The target is a bacterial polymerase beta nucleotidyltransferase domain-containing protein.

Target sequence: MPRGLNVEPRHWNIIQAILMQEVPDREVRAFGSRVKASAKPHSDLDLVVMGDVALDIATQARLNDAFAESDLPWRVDVVDWATTSEAFRELIQQHTVVLQHGR

Starting antibody Fv, with heavy (H:) and light (L:) chains each numbered sequentially: VH: QVQLQQSGPRLVRPSQTLSLTCAISGDSITSEGYSWSWIRQSPSRGLEWLGRTIVYYGGLDDYAVSVKSRITVNPDTSRNQFTLQLNSVTPEDTALYYCARGGWGGGAPNNAFDYWGQGTLVTVSS VL: QSALTQPASVSGSPGQSITISCTGTSSVPRGLGLVSWYQQHPDKAPKVLLYEVSKRPSGVSSRFSGSKSGNTASLTISGLQAEDQADYHCSSIDSSGEFVFGGGTKLTVL

Modelled complex:
């Protein structure tokens, strides 16, 4: 599990399995409260899929469905870097943890 | 070379606690990127992962739901070893018990078990 | 039943290639990207052959290769040798985040 990610070990296994299945070729980072000291037990997990090419709709749907159907006890919000505003990109970049490097 | 050496009793009475020890040589229990697991094998259930301790990452523990109420995995960094304690055993806990090192959080082989102890056949009967 | 289904046995002759399948149930389909494979000779501990589908740890023969398609992962052993006769287990992560193992496949080399 990446250092600085505030999730339980079993939840990391679920996250990793979903990312490897659905977006194995993409770099994915966590941001928000779970990579800061402010994480609470019920905090959402905020993810950003990196890259200049937007995720196609089928991939977005599979990713959202996989996290929604999982046994994770909190929501997972997935942001597409390619379509995100510059202002929000600046907020994300303040503190991230790489969860998957991509192929 | 990394070696895991198991020790502990082979016969345990029902309702008592099964305790096994795994001594590590050739590696440190605190090595970054590794977790330390107990896995058992029986004819009826095959291989079953029971739980782990992740010492380098804050000493976190992670247990299989089926045994979570009865299991403790304890690291001992000063002795470079870890133990299994399984409370309230029944004959269904009779199995060949292994300790194993697993890659976790970047250690190769990630999410797999590369070094295993020699195995300890534990029989639970009166 | 096991969350990972393997055939109970397979057989092959020296020099042939054989493939052992590992099919995920509804609780494992997303975990097959993390599938690992183990060889277990009688009275010995399992030995890891592959992890993350197709990655080979140092010291494991290139005769062992892995792949996956859909809900099925496969271990292929090329150039079959007598010492390949053993039990083979797949392993992955289930929907609750736990490690799970397939029931094992007994490979007989004739």
């Amino acid at each position: 599990m990446p250092r600085g990610l505030n999730v339980e070990p079993r939840h990391w296994n679920i996250i990793q399995a979903i990312l490897m299945q659905e977006v194995p070729d993409r770099e994915v980072r966590a941001f928000g409260s779970r990579v800061k000291a402010s994480a609470k037990p019920h905090s959402d997990l905020d993810l950003v899929v990196m890259g200049d090419v937007a995720l196609d709709i089928a991939t977005q749907a599979r990713l959202n469905d996989a996290f929604a159907e999982s046994d994770l006890p909190w929501r997972v919000d997935v942001v597409d870097w390619a379509t995100t505003s510059e202002a929000f990109r600046e907020l994300i970049q303040q503190h991230t943890v790489v969860l998957q490097h991509g192929r | 070379q990394v070696q895991l050496q198991q020790s502990g009793p082979r016969l345990v009475r029902p309702s008592q606690t099964l305790s096994l020890t795994c001594a590590i040589s050739g590696d440190s229990i605190t090595s970054e990127g590794y977790s330390w697991s107990w896995i058992r094998q029986s004819p009826s259930r095959g291989l079953e992962w029971l739980g782990r301790t992740i010492v380098y990452y804050g000493g976190l523990d992670d247990y299989a739901v089926s045994v979570k109420s009865r299991i403790t995995v304890n690291p001992d960094t000063s002795r470079n070893q870890f133990t299994l304690q399984l409370n309230s055993v029944t004959p269904e806990d009779t199995a060949l018990y292994y300790c194993a090192r697993g890659g976790w959080g970047g250690g190769a082989p990630n999410n797999a078990f590369d070094y295993w102890g020699q195995g300890t056949l534990v029989t639970v009967s009166s | 039943q096991s969350a990972l289904t393997q055939p109970a046995s397979v057989s092959g002759s020296p020099g042939q290639s054989i493939t052992i399948s590992c099919t995920g149930t509804s609780s494992v389909p997303r975990g097959l990207g993390l599938v690992s494979w183990y060889q277990q000779h009688p009275d010995k501990a399992p030995k890891v052959l592959l992890y993350e589908v197709s990655k080979r740890p140092s010291g494991v023969s290139s005769r062992f290769s892995g792949s996956k398609s859909g809900n099925t992962a496969s271990l292929t052993i090329s150039g079959l040798q007598a010492e390949d006769q053993a039990d083979y287990h797949c392993s992955s992560i289930d929907s609750s985040g736990e490690f799970v193992f397939g029931g094992g496949t007994k490979l007989t080399v004739l």

All structures and outcomes below reflect a computed view of the interface rather than laboratory measurement.

## Variant 1: mutations in both chains

A binder with H:Arg52Gln, H:Gly105Asn, L:Ser96Gly and L:Gly97Arg is predicted to be weaker than the parent sequence, the best design so far. In the parent, L:Gly97 forms a backbone hydrogen bond to Asn13 (target residues carry no prefix). The others make only glancing contact: H:Arg52 near Pro9, H:Gly105 at Met1 and L:Ser96 near Arg10. The variant cannot be placed reliably on the target, and no single mutation can be blamed.

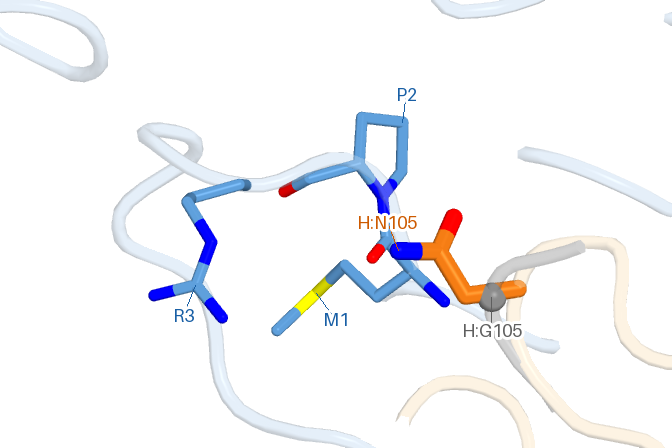
H:Gly105Asn, laid onto the parent's pose, with the old side chain gray, the new one orange and target Met1, Pro2 and Arg3 blue. Here and below, any dashes link polar atoms that lie close in one sampled model; some don't hold up in repeat predictions, and the text doesn't count them.

## Variant 2: H:Tyr57Phe

The H:Tyr57Phe variant seems, as modelled, to bind less strongly than the parent sequence. This CDR-H2 tyrosine rests against Met1 and hydrogen-bonds to the Leu5 backbone. Phenylalanine keeps the ring but lacks the hydroxyl, which suggests that the polar link matters, although the variant's own contacts are uncertain.

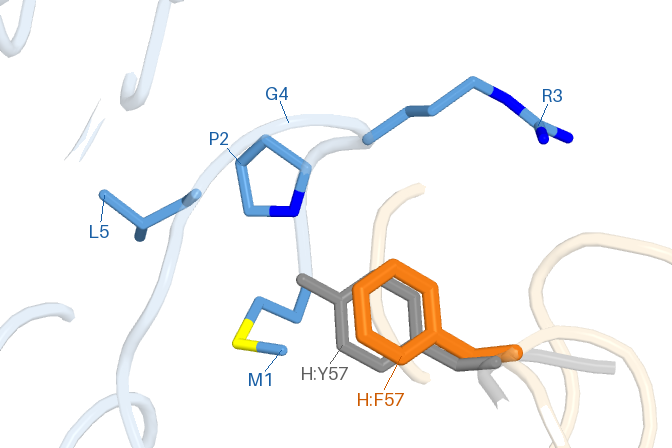
H:Tyr57Phe beside target residues Met1 to Leu5.

## Variant 3: L:Gly97Leu

What L:Gly97Leu produces is weaker predicted binding. No dependable pose shows whether the backbone bond to Asn13 survives. Both variants that replace this glycine fare worse, so CDR-L3 may need its small size or conformational freedom here.

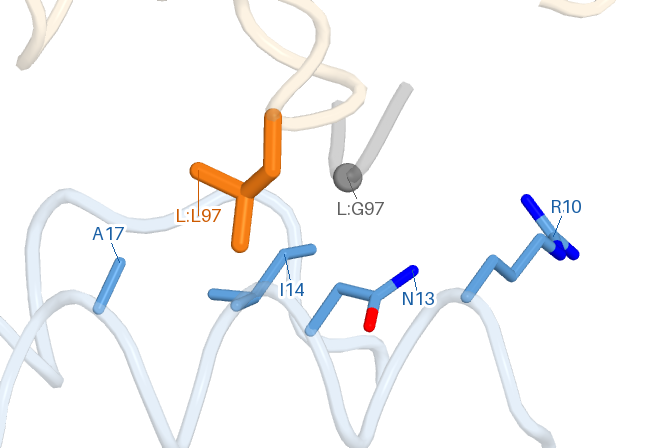
L:Gly97Leu with target Arg10, Asn13, Ile14 and Ala17.

## Variant 4: L:Leu34Tyr

The L:Leu34Tyr variant is expected to show weaker binding than the parent sequence. The CDR-L1 leucine lies against Gln16, Ala17 and Met20 on a target helix. Tyrosine is larger and more polar, but its placement is unresolved, so the contacts do not explain its cost in this background.

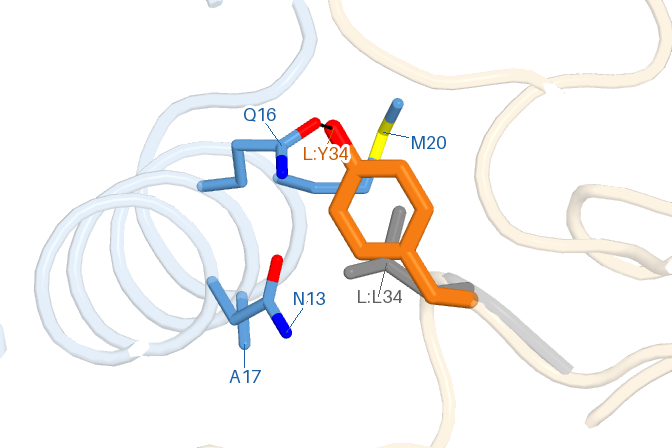
L:Leu34Tyr with target Asn13, Gln16, Ala17 and Met20.

## Variant 5: L:Leu34Asp

L:Leu34Asp probably leaves the antibody binding less tightly, according to the prediction. Again no reliable arrangement emerges. A short, charged side chain plausibly makes a poor substitute for leucine against nonpolar Ala17 and Met20, where it would shed water without gaining a countercharge.

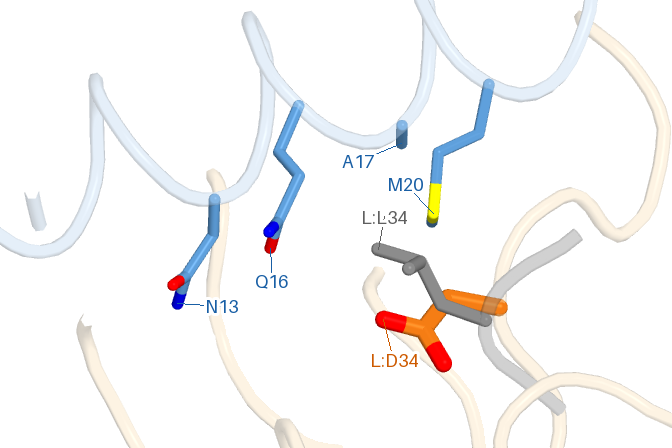
L:Leu34Asp with target Asn13, Gln16, Ala17 and Met20.

## Variant 6: L:Pro29Ile

For L:Pro29Ile, computed affinity is higher than that of the parent sequence, and the mutation is carried forward. Proline has no persistent contact with the target, and isoleucine only brushes Gln21. So little contact hardly explains the gain, though removing proline's backbone constraint may let CDR-L1 settle differently.

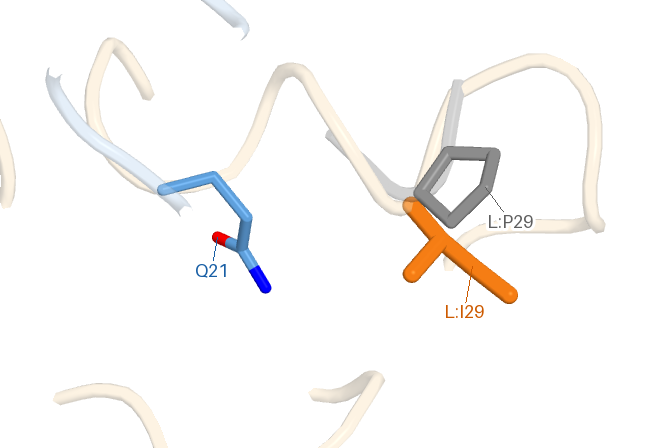
L:Pro29Ile near target Gln21.

## Variant 7: a stretch of CDR-L1

A binder with L:Ile29Gln, L:Arg30Phe, L:Gly31Ile and L:Leu32Thr is predicted to be far weaker than the parent sequence. L:Arg30 forms salt bridges with Glu22 and Glu69 and leans on Ala66, while the other mutated residues merely graze Ala17 or Gln21. Losing a positive charge beside these glutamates is a likely cause, but the mutation is not tested alone and the variant has no trustworthy pose.

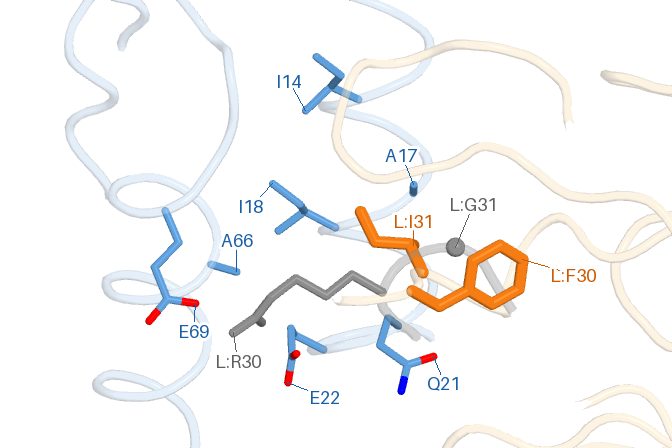
L:Arg30Phe and L:Gly31Ile, laid onto the parent's pose, near target Ala17, Gln21, Glu22, Ala66 and Glu69.

## Variant 8: H:Gly106Pro

The H:Gly106Pro variant appears in the model to bind more strongly, and it becomes the parent sequence. Where glycine makes no lasting contact, proline sits against Pro2, and nearby H:Trp104 gains a backbone-to-backbone hydrogen bond with Met1. The ring may both add nonpolar surface and hold CDR-H3 in a shape suited to the target's N-terminus.

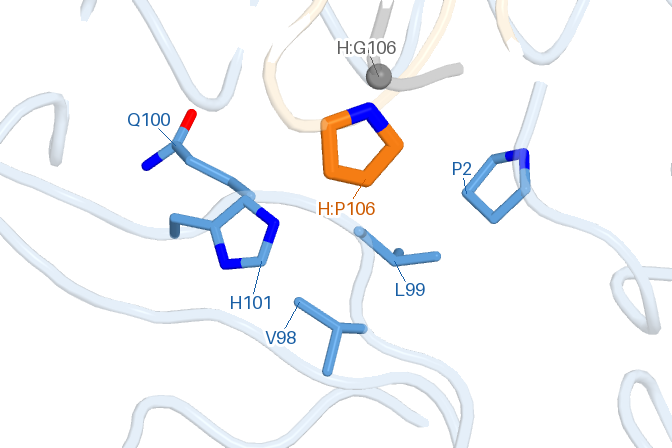
H:Gly106Pro, with the old binder laid onto the new pose, near target Pro2 and Val98 to His101.

## Variant 9: H:Asn110Gly

H:Asn110Gly yields essentially unaltered predicted binding, and the parent sequence is retained. Asparagine touches and hydrogen-bonds to Gln16, whereas glycine does neither. That bond apparently contributes little, perhaps because water can satisfy the same groups.

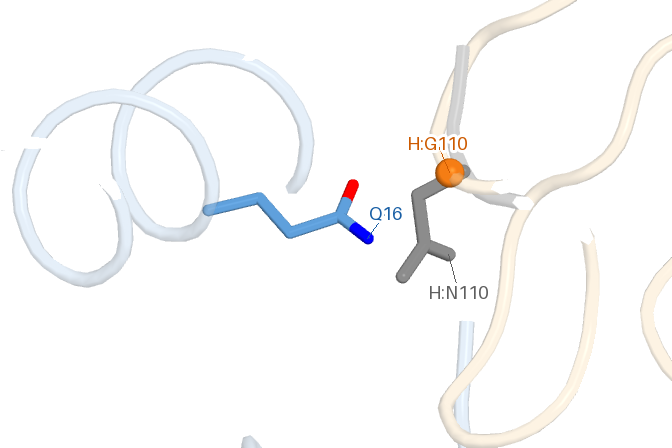
H:Asn110Gly beside target Gln16.

## Variant 10: mutations in four loops

The variant combining H:Tyr56Gly, H:Pro106Ala, L:Gly33Phe and L:Glu98Asp is expected to bind far more weakly than the parent sequence. The heavy chain loses the hydrogen bonds from H:Tyr56 to Met1 and Arg3, along with proline's contact with Pro2. H:Tyr57 shifts its bond from the Leu5 backbone to that of Met1, and H:Asn110 loses its bond to Gln16.

In the light chain, L:Phe33 trades a backbone bond to Gln21 for packing against Met20 and Gln21, while L:Asp98 preserves the Arg10 salt bridge. A loosened grip on the N-terminus may account for the decline, though the effects cannot be separated.

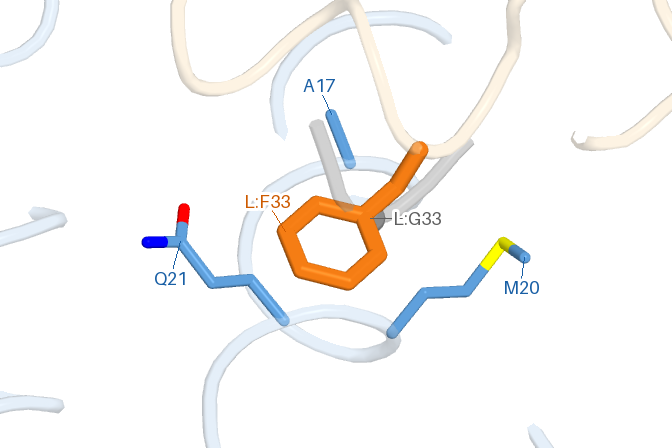
L:Gly33Phe with target Ala17, Met20 and Gln21.

## Variant 11: CDR-H1, CDR-H2 and CDR-L1

Together, H:Glu32Asp, H:Gly58Arg, L:Ile29Pro and L:Leu34Phe are predicted to leave the antibody binding more tightly, and all four pass into the parent sequence. H:Arg58 hydrogen-bonds to Asn6, which glycine does not reach. H:Asp32 keeps the Arg3 salt bridge, L:Phe34 covers the same patch as leucine, and neither residue at L:29 holds a steady contact in this comparison.

Nearby, H:Tyr57 gains a bond to Asn6 and H:Tyr56 settles against Arg3. H:Trp104 exchanges Pro9 for Pro2 and loses its backbone bond to Met1, and the H:Asn110 bond to Gln16 disappears. Engaging Asn6 is a plausible source of the gain, although this variant alone cannot establish that.

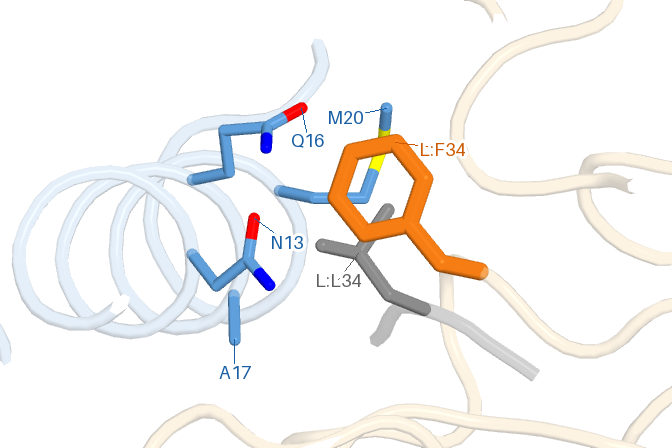
L:Leu34Phe with target Asn13, Gln16, Ala17 and Met20.

## Variant 12: L:Phe34Tyr

For L:Phe34Tyr, computed affinity is similar to that of the parent sequence, which stays unchanged. Both rings cover Gln16, Ala17 and Met20, and H:Asp32 adds packing against Arg3. Since tyrosine is unfavorable in variant 4, its acceptability seems to depend on the surrounding sequence.

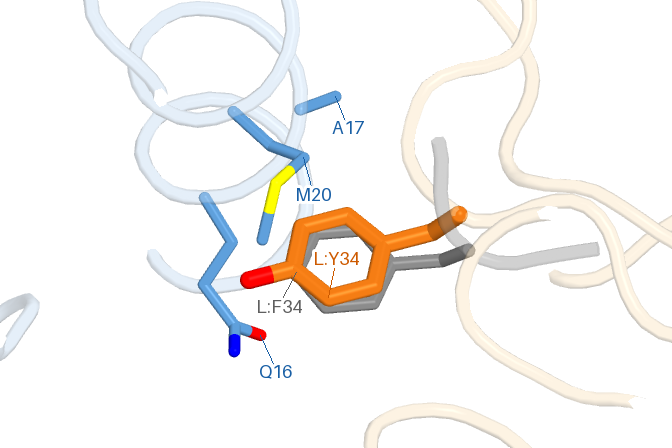
L:Phe34Tyr with target Gln16, Ala17 and Met20.

## Variant 13: CDR-H2 and CDR-L3

A binder with H:Arg52Lys, H:Tyr56Asp, H:Leu60Ile and L:Phe99Gly is modelled as weaker than the parent sequence. Lysine lacks arginine's hydrogen bond to the Pro9 backbone, and aspartate gives up tyrosine's hold on Met1 and Arg3. H:Ile60 still meets Pro9, while L:Gly99 loses only a faint contact with Asn13.

The H:Asp32 salt bridge and the H:Tyr57 bond to Asn6 also vanish. H:Trp104 moves from Pro2 to Pro9, and H:Pro106 gains contact with target Pro2 and Leu99. As in variant 10, losing H:Tyr56 is a possible but unisolated cause.

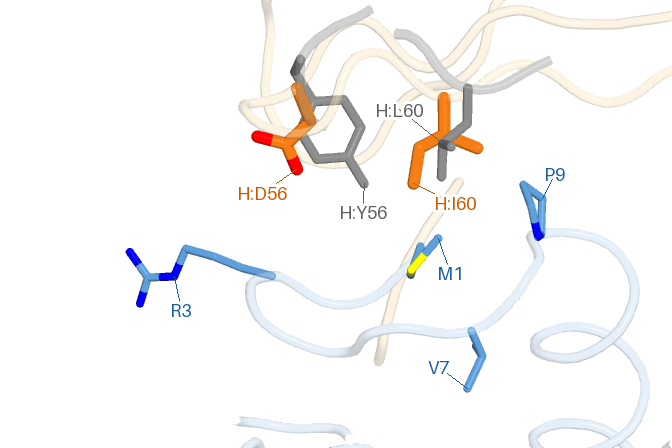
H:Leu60Ile and H:Tyr56Asp with target Met1, Arg3, Val7 and Pro9.

## Variant 14: H:Arg58Gln

The H:Arg58Gln variant seems, by prediction, to bind less strongly than the parent sequence. Glutamine does not maintain the bond to Asn6. In addition, H:Tyr57 loses its own Asn6 bond and its packing against Leu5, and H:Tyr56 no longer rests against Arg3. Arginine's reach or charge may therefore steady this whole segment, which supports a role for it in variant 11.

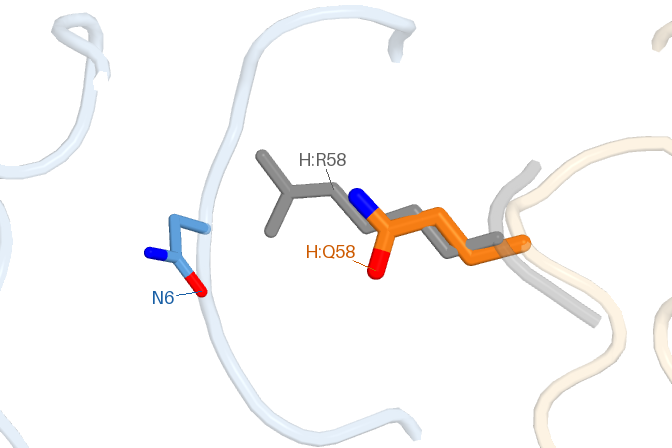
H:Arg58Gln beside target Asn6.

## Variant 15: L:Phe34Ile

What L:Phe34Ile produces is about the same predicted binding, so phenylalanine is kept. Isoleucine retains Ala17 and Met20 but not Gln16, while L:Gly33 gains a backbone hydrogen bond to Gln21. An aromatic ring thus appears unnecessary here.

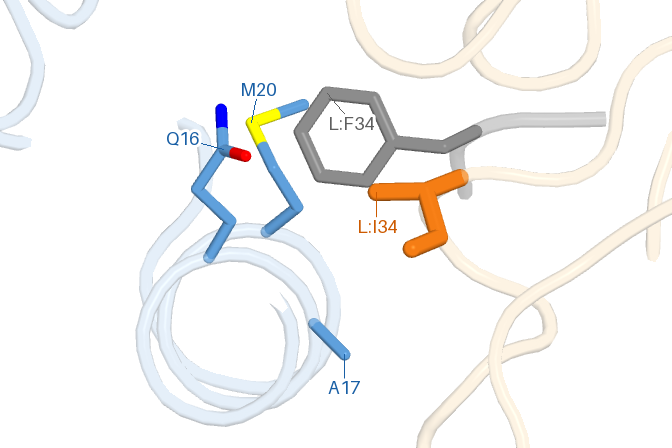
L:Phe34Ile with target Gln16, Ala17 and Met20.

## The resulting design

Variant 11 is the best overall, with far stronger predicted binding than the start. It differs by H:Glu32Asp, H:Gly58Arg, H:Gly106Pro and L:Leu34Phe, position L:29 having returned to proline, and its interface is modelled with confidence.

Final sequence: VH: QVQLQQSGPRLVRPSQTLSLTCAISGDSITSDGYSWSWIRQSPSRGLEWLGRTIVYYRGLDDYAVSVKSRITVNPDTSRNQFTLQLNSVTPEDTALYYCARGGWGPGAPNNAFDYWGQGTLVTVSS VL: QSALTQPASVSGSPGQSITISCTGTSSVPRGLGFVSWYQQHPDKAPKVLLYEVSKRPSGVSSRFSGSKSGNTASLTISGLQAEDQADYHCSSIDSSGEFVFGGGTKLTVL

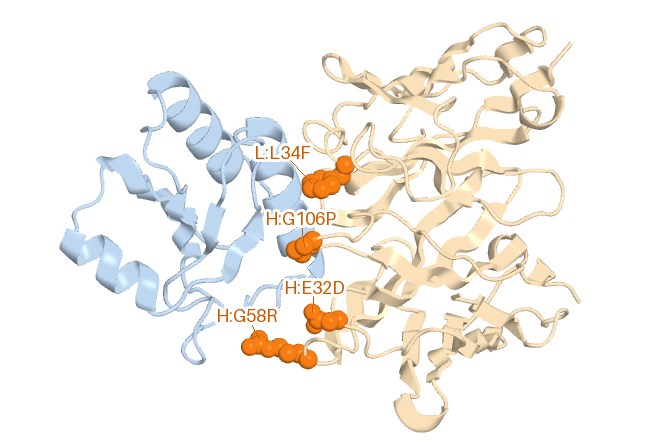
The final complex, with the target pale blue, the binder pale orange and side chains that differ from the start as orange spheres.

The predictions favor a heavy chain that grips the target's N-terminal loop. Single mutations support a hydroxyl-bearing ring at H:57, arginine at H:58 to reach Asn6, and proline at H:106. Contacts and combined mutations further suggest tyrosine at H:56, an acid at H:32 facing Arg3, and tryptophan at H:104 against Met1, Pro2 and Trp12. Pro9 is met by H:Arg52 and by aliphatic side chains at H:54 and H:60.

Along the helices, the modelled interface pairs opposite charges, with H:Asp62 and L:Glu98 at Arg10 and L:Arg30 at Glu69. It also favors glycine at L:97 beside Asn13 and a largely nonpolar residue at L:34, where phenylalanine, tyrosine and isoleucine are comparable in the final background. The side chain of H:Asn110 appears dispensable. The predictions argue against aspartate at L:34, bulk at L:97, removing the H:Tyr57 hydroxyl and shortening H:Arg58 to glutamine, and, less directly, against giving up H:Tyr56 or L:Arg30.